# Binding an Fv to molybdopterin converting factor subunit 1

Target, molybdopterin converting factor subunit 1 (bacterial): MIRIIFFAQLRESLGVGEIQWPLNQIETLESVISELQSQSEIWRRALSNQNLLMSINKEFAKPDSKVKPGDEVAFFPPVTGG

Starting binder, an antibody Fv with heavy chain (H:) and light chain (L:), each numbered sequentially: VH: EVQLQQSGPELVQPGASVKISCKTSGYNFTRLNMHWVKQSHGKSLEWIGGIRVRTDDTSYKQSFKDKATLTVDKSSSTAYMELNSLTSEDSAVYYCATIGLAYWGQGTLVTVSA VL: DILLTQSPAILSVSPGERVSFSCRASQSVEVRLHWFQQRINGSPRLLIEYVKLLLSGIPSRFSGSGSGTDFTLTINSVESEDIADYYCQQNYNPPSTFGSGTKLEIK

The predicted pose of the binder on its target:
């Protein structure tokens, strides 16, 4: 299990600020994002911004970063003015 | 725009196999998962299984594990479901759906004669 | 498997009336409950994800509520185009399951 947190307008778009997500082995963050997008059109739209910001255990992360059971993952909307 | 176009209706004899295609457009096929759903006449919808297009990993409802085989062709953005050893109980409309179950194909009627 | 029980099997109402569809889960599905419309000869159409979040293009007369095991779809003022079967669906615990459906008839 990992804890996934959504900040700012992502929280509003998804209707939820955090979830528990099943994870039994090490995966890439991109793999986790793909699975989140696969479950819902509303989530797919919310998580599809190419400038989406992300962290693992409060440290900056990228799509190829590794996520393990027990981690805390956070998503932030992109900054304005892209 | 997301579109799922299924192959046309099938009339087959008991014991035969059928392979239904689901050609997709308007989204990133290899990034997202595909689901298949059965609807017998006058009955509710029944999830058959799903395939992670990125990895080819499949999952099936237990009752469909020996009946259905899900595959994909990434180069043509097409998903397939093969149903084997058909009986009259397999007569139904079969749907593909993706992005959860937000987008659906038009359905493929399978009729098993006899 | 999680059983979704929809009641009643048939709702018959006049145009402009408010109607509610009930869906009860055999165990908690938290908020992972979704609503579909299926018109005669049509494919299922997703109306609502996660209990209450309307998909783009769905009329605002549709709404959803509930959590855990008891869920409701409401049409505030029924229109003739709403004649259809309505299904709830959960994807909380595999396998994903659908309710038996409620048929909406309009007098």
């Amino acid at each position: 299990m990992i804890r996934i947190i959504f900040f700012a307008q992502l929280r509003e778009s998804l209707g939820v600020g955090e979830i528990q997500w099943p994870l039994n082995q090490i995966e890439t963050l991109e793999s986790v994002i793909s699975e989140l997008q696969s479950q819902s059109e509303i989530w797919r739209r919310a998580l599809s911004n190419q400038n989406l910001l992300m962290s693992i255990n409060k440290e900056f992360a990228k799509p190829d970063s590794k996520v393990k059971p027990g981690d805390e993952v956070a998503f932030f909307p992109p900054v304005t003015g892209g | 725009e997301v579109q799922l176009q299924q192959s046309g209706p099938e009339l087959v004899q008991p014991g035969a196999s059928v392979k239904i295609s689901c050609k997709t457009s308007g989204y990133n096929f290899t990034r997202l998962n595909m689901h298949w759903v059965k609807q017998s006449h006058g009955k509710s919808l029944e999830w058959i299984g799903g395939i992670r297009v990125r990895t080819d990993d499949t999952s099936y409802k237990q009752s469909f594990k020996d009946k259905a085989t899900l595959t994909v062709d990434k180069s043509s953005s097409t998903a397939y479901m093969e149903l084997n050893s058909l009986t009259s109980e397999d007569s139904a409309v079969y749907y593909c759906a993706t992005i959860g179950l937000a987008y659906w194909g038009q359905g493929t009627l399978v009729t098993v004669s006899a | 498997d999680i059983l979704l029980t929809q009641s009643p099997a048939i709702l018959s109402v006049s145009p402009g009336e408010r109607v509610s569809f009930s869906c009860r889960a055999s165990q908690s599905v938290e908020v992972r409950l979704h609503w579909f419309q299926q018109r005669i000869n049509g494919s299922p159409r997703l109306l609502i994800e996660y209990v209450k979040l309307l998909l783009s293009g769905i009329p605002s007369r549709f709404s959803g509520s509930g959590s855990g095991t008891d869920f409701t779809l409401t049409i505030n003022s029924v229109e003739s185009e709403d004649i259809a079967d309505y299904y709830c669906q959960q994807n909380y615990n595999p396998p994903s399951t659908f309710g038996s459906g409620t048929k909406l008839e309009i007098k």

Structures and outcomes alike are computed, not measured: each verdict on binding is inferred from how a structure prediction model rated the interface. Residues without a prefix belong to the target.

## The light-chain framework and CDR-H1

The first variant carries L:E49F and L:L53M, and is compared with the starting design, the first incumbent. If both substitutions are made, the binder is predicted to bind the target far worse, so the incumbent stays. L:Glu49, a framework residue, hydrogen-bonds to Ser40 and to the backbone of Glu41 and Ile42, and packs against all three. L:Leu53, in CDR-L2, packs on Ile42. In the variant neither new side chain has a reliable modelled position. Phenylalanine's side chain cannot form conventional hydrogen bonds, which probably matters at position 49, but the two changes are not separated.

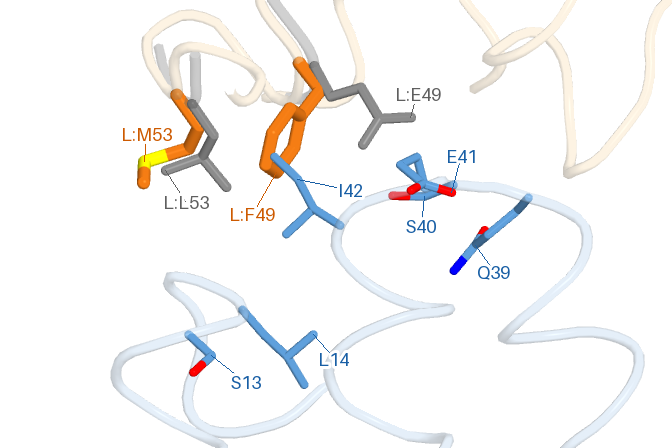
Close-up of L:E49F and L:L53M, with the variant laid onto the earlier design's pose: old side chains gray, new ones orange, and target residues Ser13, Leu14, Gln39, Ser40, Glu41 and Ile42 blue. These views use one predicted model apiece and draw its polar contacts as dashes; a bond that most other predictions lack is treated as absent in the text.

The next variant combines H:L32Y, H:N33T and L:E49H. Together they render the binder much less potent at binding the target, by prediction, and the incumbent is kept. In CDR-H1, H:Leu32 packs on Gln37 and Ser38, while H:Asn33 hydrogen-bonds to Glu35, packs on Ser38 and gives it a backbone hydrogen bond. L:Glu49 makes the contacts already described. None of the three replacements is placed with confidence, so the contacts cannot show which one does the damage.

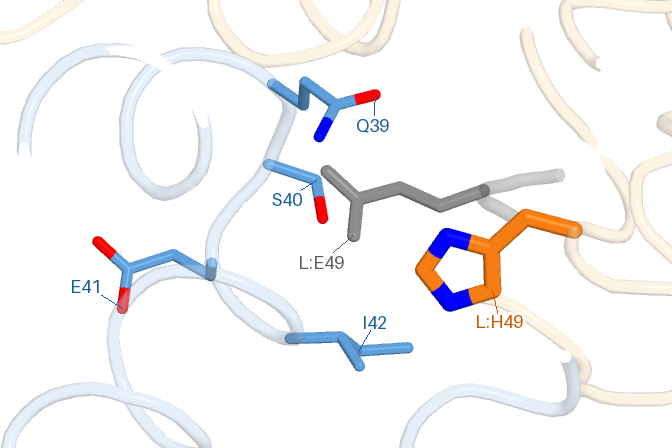
Close-up of L:E49H with target residues Gln39, Ser40, Glu41 and Ile42.

## CDR-H2, with CDR-H1 and the light-chain loops

H:R52K is a single substitution in CDR-H2. Predicted binding of the target remains comparable, and the change is not carried forward. H:Arg52 packs on Glu35 and forms a salt bridge with it; H:Lys52 keeps the packing but not the salt bridge. Both side chains are positively charged, and a positive charge near the acidic Glu35 may be enough to hold the predicted affinity.

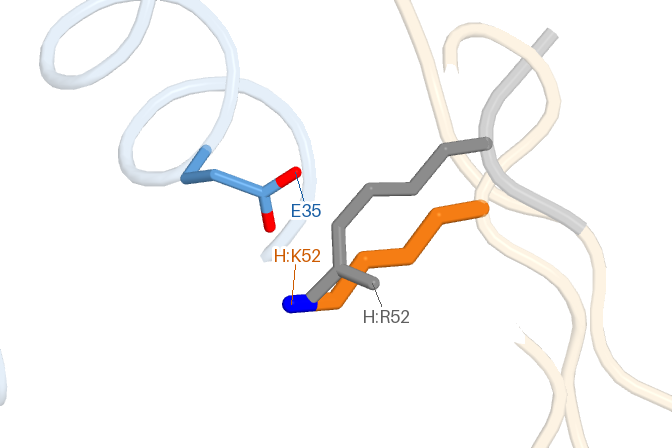
Close-up of H:R52K with target residue Glu35.

H:R31Q in CDR-H1 is paired with L:Y50N in CDR-L2. Status of the pair: predicted affinity diminished versus the incumbent, which stands. H:Gln31 retains the packing on Ser34, the backbone hydrogen bond to it and the hydrogen bond to Gln37, but loses arginine's salt bridge with Glu30. L:Tyr50 hydrogen-bonds to Gln39 and packs on Ser40 and Trp43; L:Asn50 has no steady target contact. Nearby, H:Leu32 no longer packs on Ser38, and L:Glu49 loses its hydrogen bond to the backbone of Glu41. Loss of charge at one site and of an aromatic ring at the other may both contribute.

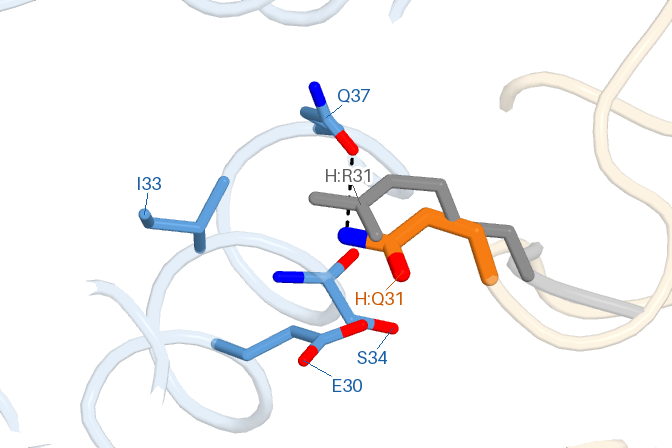
Close-up of H:R31Q with target residues Glu30, Ile33, Ser34 and Gln37.

H:R52H returns to CDR-H2. If it is made, the binder is predicted to bind the target better, and this variant becomes the new incumbent. H:His52 still packs on Glu35, with a hydrogen bond in place of arginine's salt bridge. Elsewhere, H:Tyr27 now packs on Arg44, H:Ile99 on Ser40, and H:Asn33 gains a hydrogen bond to Ser38. In exchange, H:Arg31 loses its backbone hydrogen bond to Ser34, and H:Leu32 its packing on Gln37 and Ser38. Histidine's polarity plausibly suits an acidic neighbour, but gains and losses are too mixed to explain the improvement.

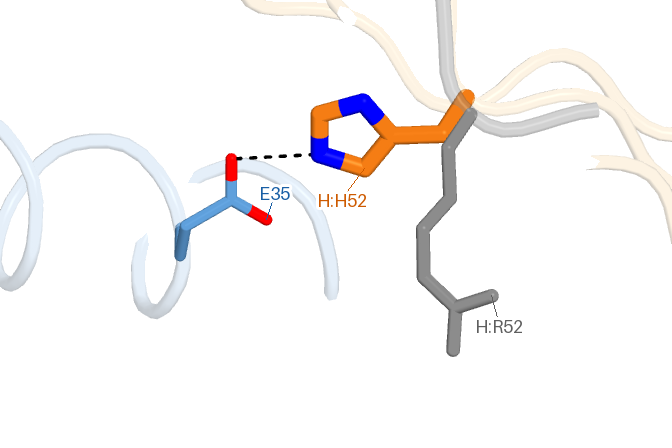
Close-up of H:R52H with target residue Glu35, the old binder laid onto the new pose.

L:R32F, in CDR-L1, is tested on that design. It renders the binder less potent at binding the target, by prediction, and is not kept. In this incumbent L:Arg32 has no steady target contact, and L:Phe32 has none either. The contacts therefore leave the decline unexplained.

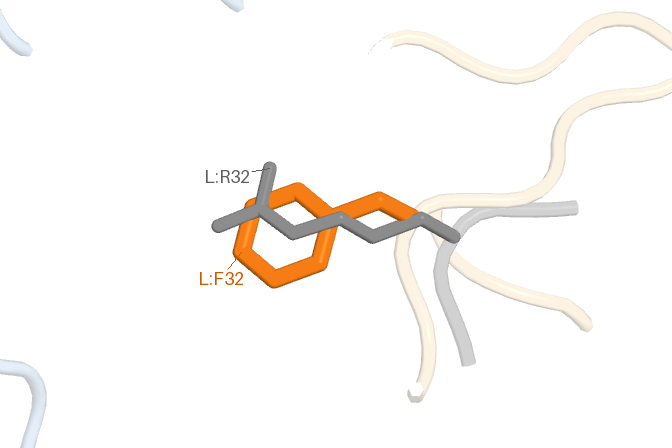
Close-up of L:R32F, where no target residue is close enough to be drawn.

A triple variant brings together H:H52Y, H:I99D and L:Y50M. Predicted binding of the target deteriorates greatly, and the incumbent remains. H:His52 hydrogen-bonds to and packs on Glu35; H:Ile99, in CDR-H3, packs on Ser40, Glu41 and Arg44; L:Tyr50 packs on Ser40 and Trp43. No replacement has a trustworthy modelled position. An aspartate near Glu41 would probably be repelled, like charge against like, though the trial does not isolate it.

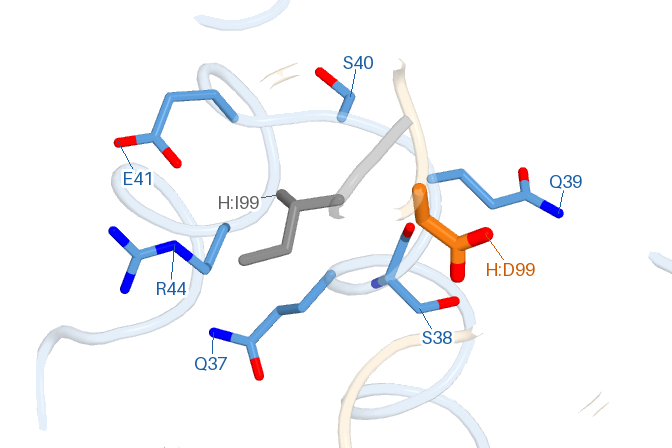
Close-up of H:I99D with target residues Gln37, Ser38, Gln39, Ser40, Glu41 and Arg44, the variant laid onto the earlier design's pose.

H:H52K and L:Y50M form the following variant. Status of the pair: predicted affinity improved over the incumbent, so both are carried forward. H:Lys52 packs on Glu35 without histidine's hydrogen bond, and L:Met50 packs on Trp43 but no longer on Ser40. H:Arg31 regains its backbone hydrogen bond to Ser34, and H:Leu32 its packing on Gln37 and Ser38. The contacts that H:Tyr27 made with Arg44, H:Ile99 with Ser40 and the H:Asn33 hydrogen bond to Ser38 disappear. Methionine's nonpolar side chain plausibly suits Trp43, but the benefit cannot be assigned to either substitution.

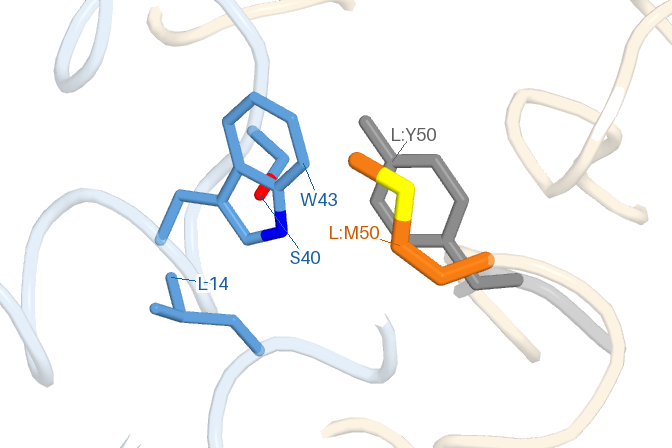
Close-up of L:Y50M with target residues Leu14, Ser40 and Trp43.

## CDR-H3 and its heavy-chain neighbours

H:R31S and H:Y103F are made together. With both, the binder is predicted to bind the target far worse, and neither is retained. H:Arg31 has a salt bridge with Glu30, a hydrogen bond to Gln37, and packing and a backbone hydrogen bond at Ser34; H:Ser31 makes only slight contact with Ser34 and Ser38. H:Tyr103, in CDR-H3, hydrogen-bonds to Glu41 and packs on it, whereas H:Phe103 only packs. Serine's small, uncharged side chain and phenylalanine's missing hydroxyl are both plausible causes.

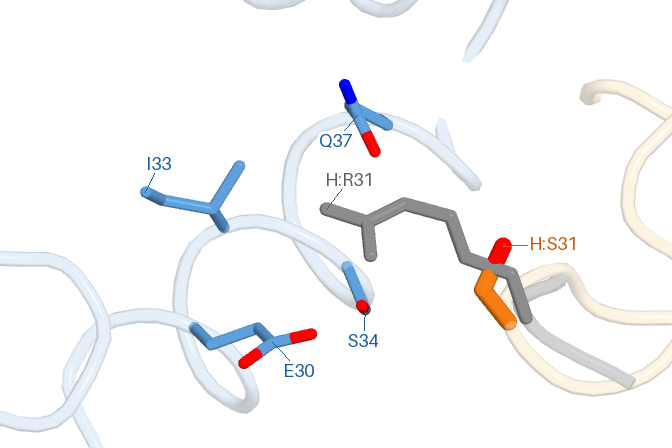
Close-up of H:R31S with target residues Glu30, Ile33, Ser34 and Gln37.

H:K52D stands alone. It renders the binder much less potent at binding the target, by prediction, and the incumbent holds. H:Lys52 packs on Glu35, while H:Asp52 has no dependable modelled position. The likely reason is charge: aspartate places a second negative group near the target's glutamate.

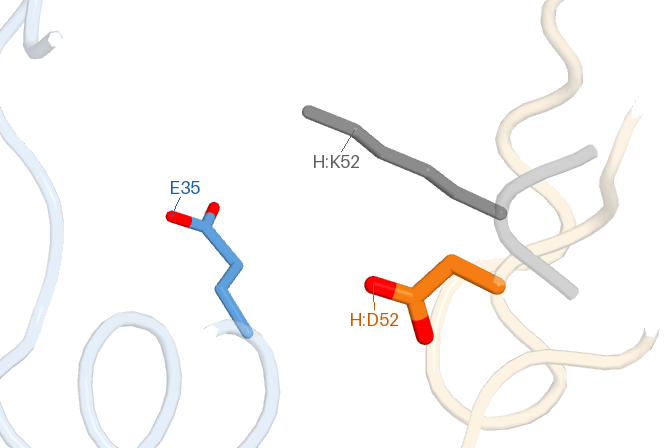
Close-up of H:K52D with target residue Glu35.

H:R31N is combined with H:Y103Q. Predicted binding of the target deteriorates severely, and the incumbent is unchanged. H:Asn31 keeps only the backbone hydrogen bond to Ser34, giving up arginine's salt bridge with Glu30, its hydrogen bond to Gln37 and its packing. H:Gln103 makes no steady contact, so both the packing and the hydrogen bond at Glu41 go. L:Val31 also stops packing on Val16. The loss of arginine's charge and tyrosine's ring may each contribute.

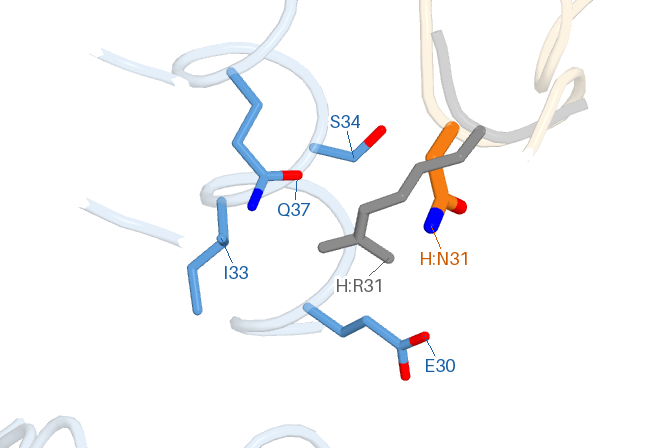
Close-up of H:R31N with target residues Glu30, Ile33, Ser34 and Gln37.

H:G100Y, L:V31L and L:L54V come next as a group. Status of the group: predicted affinity greatly diminished versus the incumbent, which is retained. H:Tyr100 preserves the backbone-to-backbone hydrogen bond that H:Gly100 makes with Ser38, and adds packing on Gln39. L:Leu31 loses valine's packing on Val16 and touches Gly15 only lightly; position L:54 grazes Ile42 before and after. L:Asn91 loses its hydrogen bond to the backbone of Gln39. Tyrosine's bulk, where glycine has no side chain, may disturb the fit, but this remains unisolated.

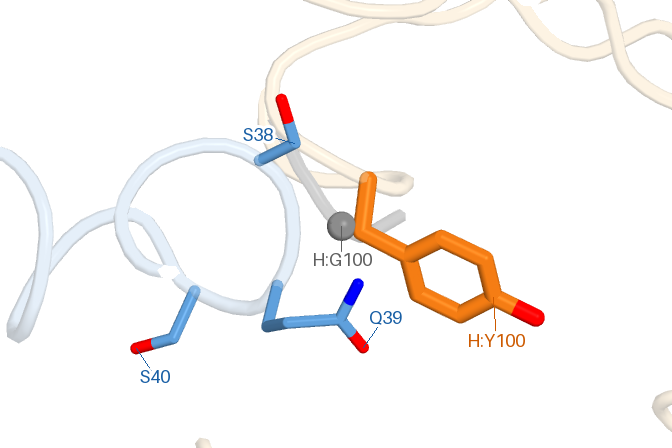
Close-up of H:G100Y with target residues Ser38, Gln39 and Ser40.

H:G100Q and H:Y103W share another variant. If both are made, the binder is predicted to bind the target far worse, and neither is adopted. H:Gln100 packs on Gln39 but loses the backbone hydrogen bond to Ser38. H:Trp103 preserves both the hydrogen bond to Glu41 and the packing on it. H:Lys52 gains a salt bridge with Glu35, yet H:Asn33 loses its hydrogen bond there, L:Val31 leaves Val16 and L:Leu53 leaves Leu14. Added size at position 100 is again a plausible, unproven cause.

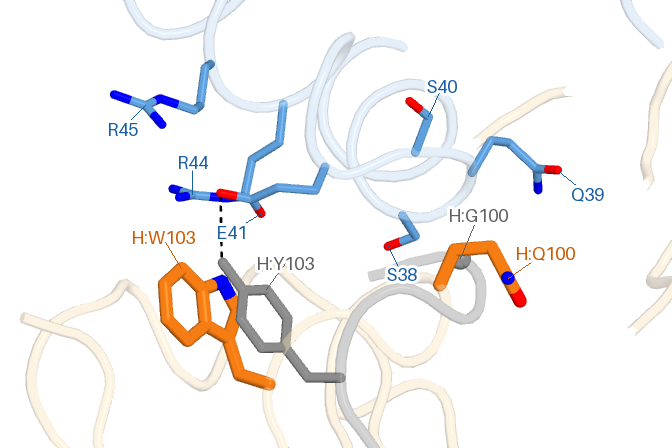
Close-up of H:G100Q and H:Y103W with target residues Ser38, Gln39, Ser40, Glu41, Arg44 and Arg45.

## CDR-L2, CDR-L1 and CDR-H1

L:M50W is a single substitution in CDR-L2. It renders the binder less potent at binding the target, by prediction, and L:Met50 stays. L:Trp50 packs on Trp43 as methionine does, and adds packing and a hydrogen bond at Ser40. Around it, however, L:Val31 loses Val16, and L:Arg32 and L:Asn91 lose hydrogen bonds to Gln39. The larger side chain may gain its own contacts at its neighbours' expense.

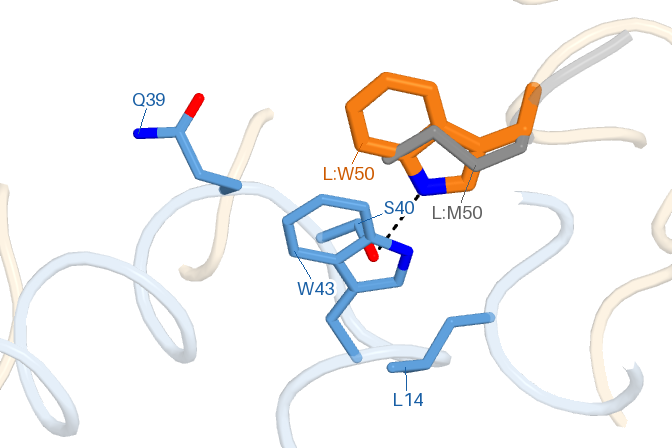
Close-up of L:M50W with target residues Leu14, Gln39, Ser40 and Trp43.

H:N33K, L:R32F and L:L54S are introduced together. Predicted binding of the target improves, and the triple variant becomes the new incumbent. H:Lys33 replaces asparagine's hydrogen bonds with a salt bridge to Glu35, and still packs on Ser38. L:Arg32 hydrogen-bonds to Gln39 and packs on Trp43; L:Phe32 packs on Ile19, Trp21, Gln39 and Trp43. Position L:54 touches Ile42 only slightly throughout. H:Lys52 gains a salt bridge with Glu35, and L:Met50 packs on Gln39 and Ser40 as well, while H:Arg31 loses its contacts with Ser34 and Gln37. Opposite charges at Glu35 and an aromatic ring among nonpolar residues offer a plausible account, though no single change earns the credit.

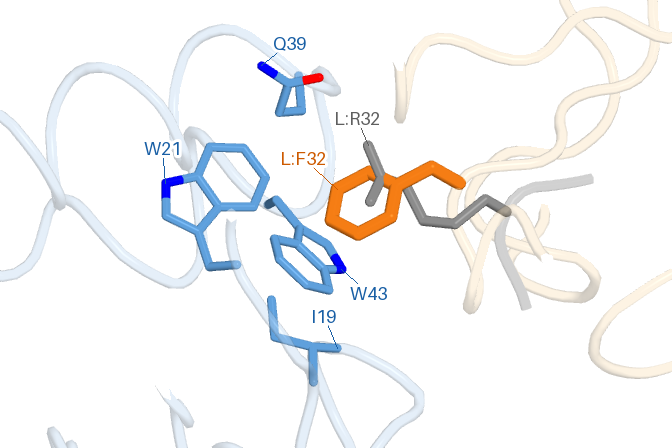
Close-up of L:R32F with target residues Ile19, Trp21, Gln39 and Trp43.

L:E30T, L:F32V and L:L53S are then combined. Status of the combination: predicted affinity greatly diminished versus the incumbent, which remains. L:Glu30 packs on Gln20, L:Thr30 on Ile19 instead. L:Val32 only grazes Ile19, Trp21 and Gln39, and loses Trp43. L:Leu53 packs on Leu14, Gly15 and Ile42; L:Ser53 barely reaches Ile42. H:Arg31 regains contacts with Ser34 and Gln37, but H:Leu32, L:Lys52 and L:Asn91 each lose one. Smaller side chains at L:32 and L:53 probably cover the nonpolar surface less well.

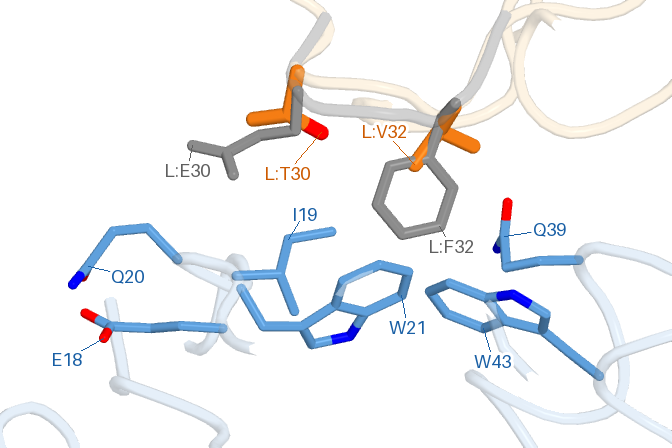
Close-up of L:F32V and L:E30T with target residues Glu18, Ile19, Gln20, Trp21, Gln39 and Trp43.

## CDR-H2 and CDR-H1

H:D56G is made alone in CDR-H2. With it, the binder is predicted to bind the target about equally well, and the incumbent is kept. Neither H:Asp56 nor H:Gly56 has a steady target contact, which fits the small effect.

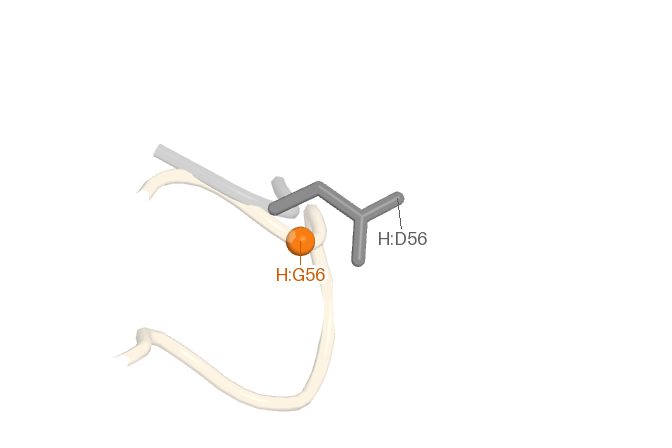
Close-up of H:D56G, where no target residue is close enough to be drawn.

H:L32N is another single substitution, in CDR-H1. It renders the binder neither more nor less potent at binding the target, by prediction, and is not carried forward. H:Leu32 packs on Arg44, and H:Asn32 touches it only lightly. That packing apparently contributes little here.

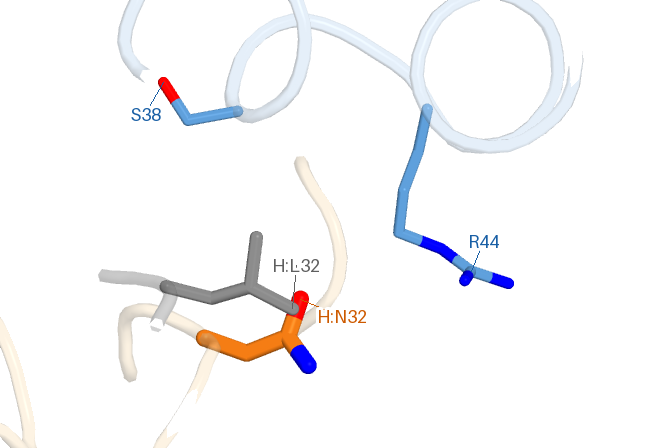
Close-up of H:L32N with target residues Ser38 and Arg44.

The overall best is therefore the variant carrying H:N33K, H:R52K, L:R32F, L:Y50M and L:L54S relative to the start, with predicted binding far better than the starting design's.

Final binder: VH: EVQLQQSGPELVQPGASVKISCKTSGYNFTRLKMHWVKQSHGKSLEWIGGIKVRTDDTSYKQSFKDKATLTVDKSSSTAYMELNSLTSEDSAVYYCATIGLAYWGQGTLVTVSA VL: DILLTQSPAILSVSPGERVSFSCRASQSVEVFLHWFQQRINGSPRLLIEMVKLSLSGIPSRFSGSGSGTDFTLTINSVESEDIADYYCQQNYNPPSTFGSGTKLEIK

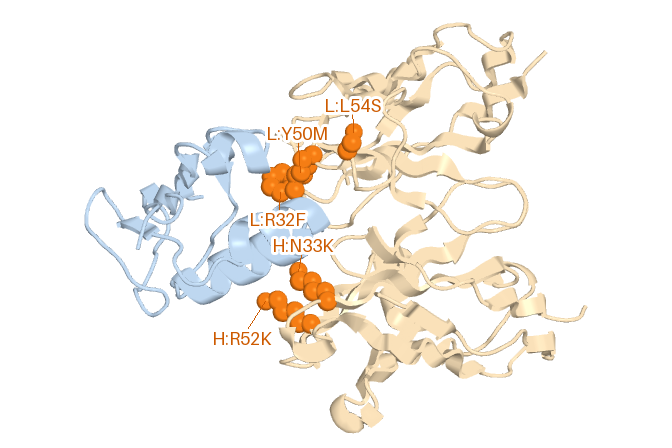
The whole final complex, target pale blue and binder pale orange, with the side chains that differ from the start as orange spheres.

## What this target wants from a binder

The predictions favor positive or neutral polar side chains opposite Glu35. At H:52, arginine, lysine and histidine are all tolerated, while aspartate alone is strongly unfavorable. Lysine at H:33 belongs to the best design, though its own effect is not isolated.

Around Trp43, L:50 favors methionine over the bulkier tryptophan. L:Phe32 is context-dependent: unfavorable alone in an earlier design, it appears in the best one, where it packs on Ile19, Trp21 and Trp43. Leucine at L:53 covers Leu14, Gly15 and Ile42, and both variants that replace it fare far worse, always in company.

The predictions also favor leaving L:Glu49, H:Gly100 and H:Tyr103 alone. Every variant that changes them falls sharply, but always alongside other substitutions, so the evidence is suggestive only. H:Arg31 is similar, although the best design loses several of its contacts. H:56 and H:32 look more permissive, at least for the single changes to glycine and asparagine. The main things to avoid are negative charge near Glu35, added bulk at H:100, and small side chains where the light chain covers nonpolar surface.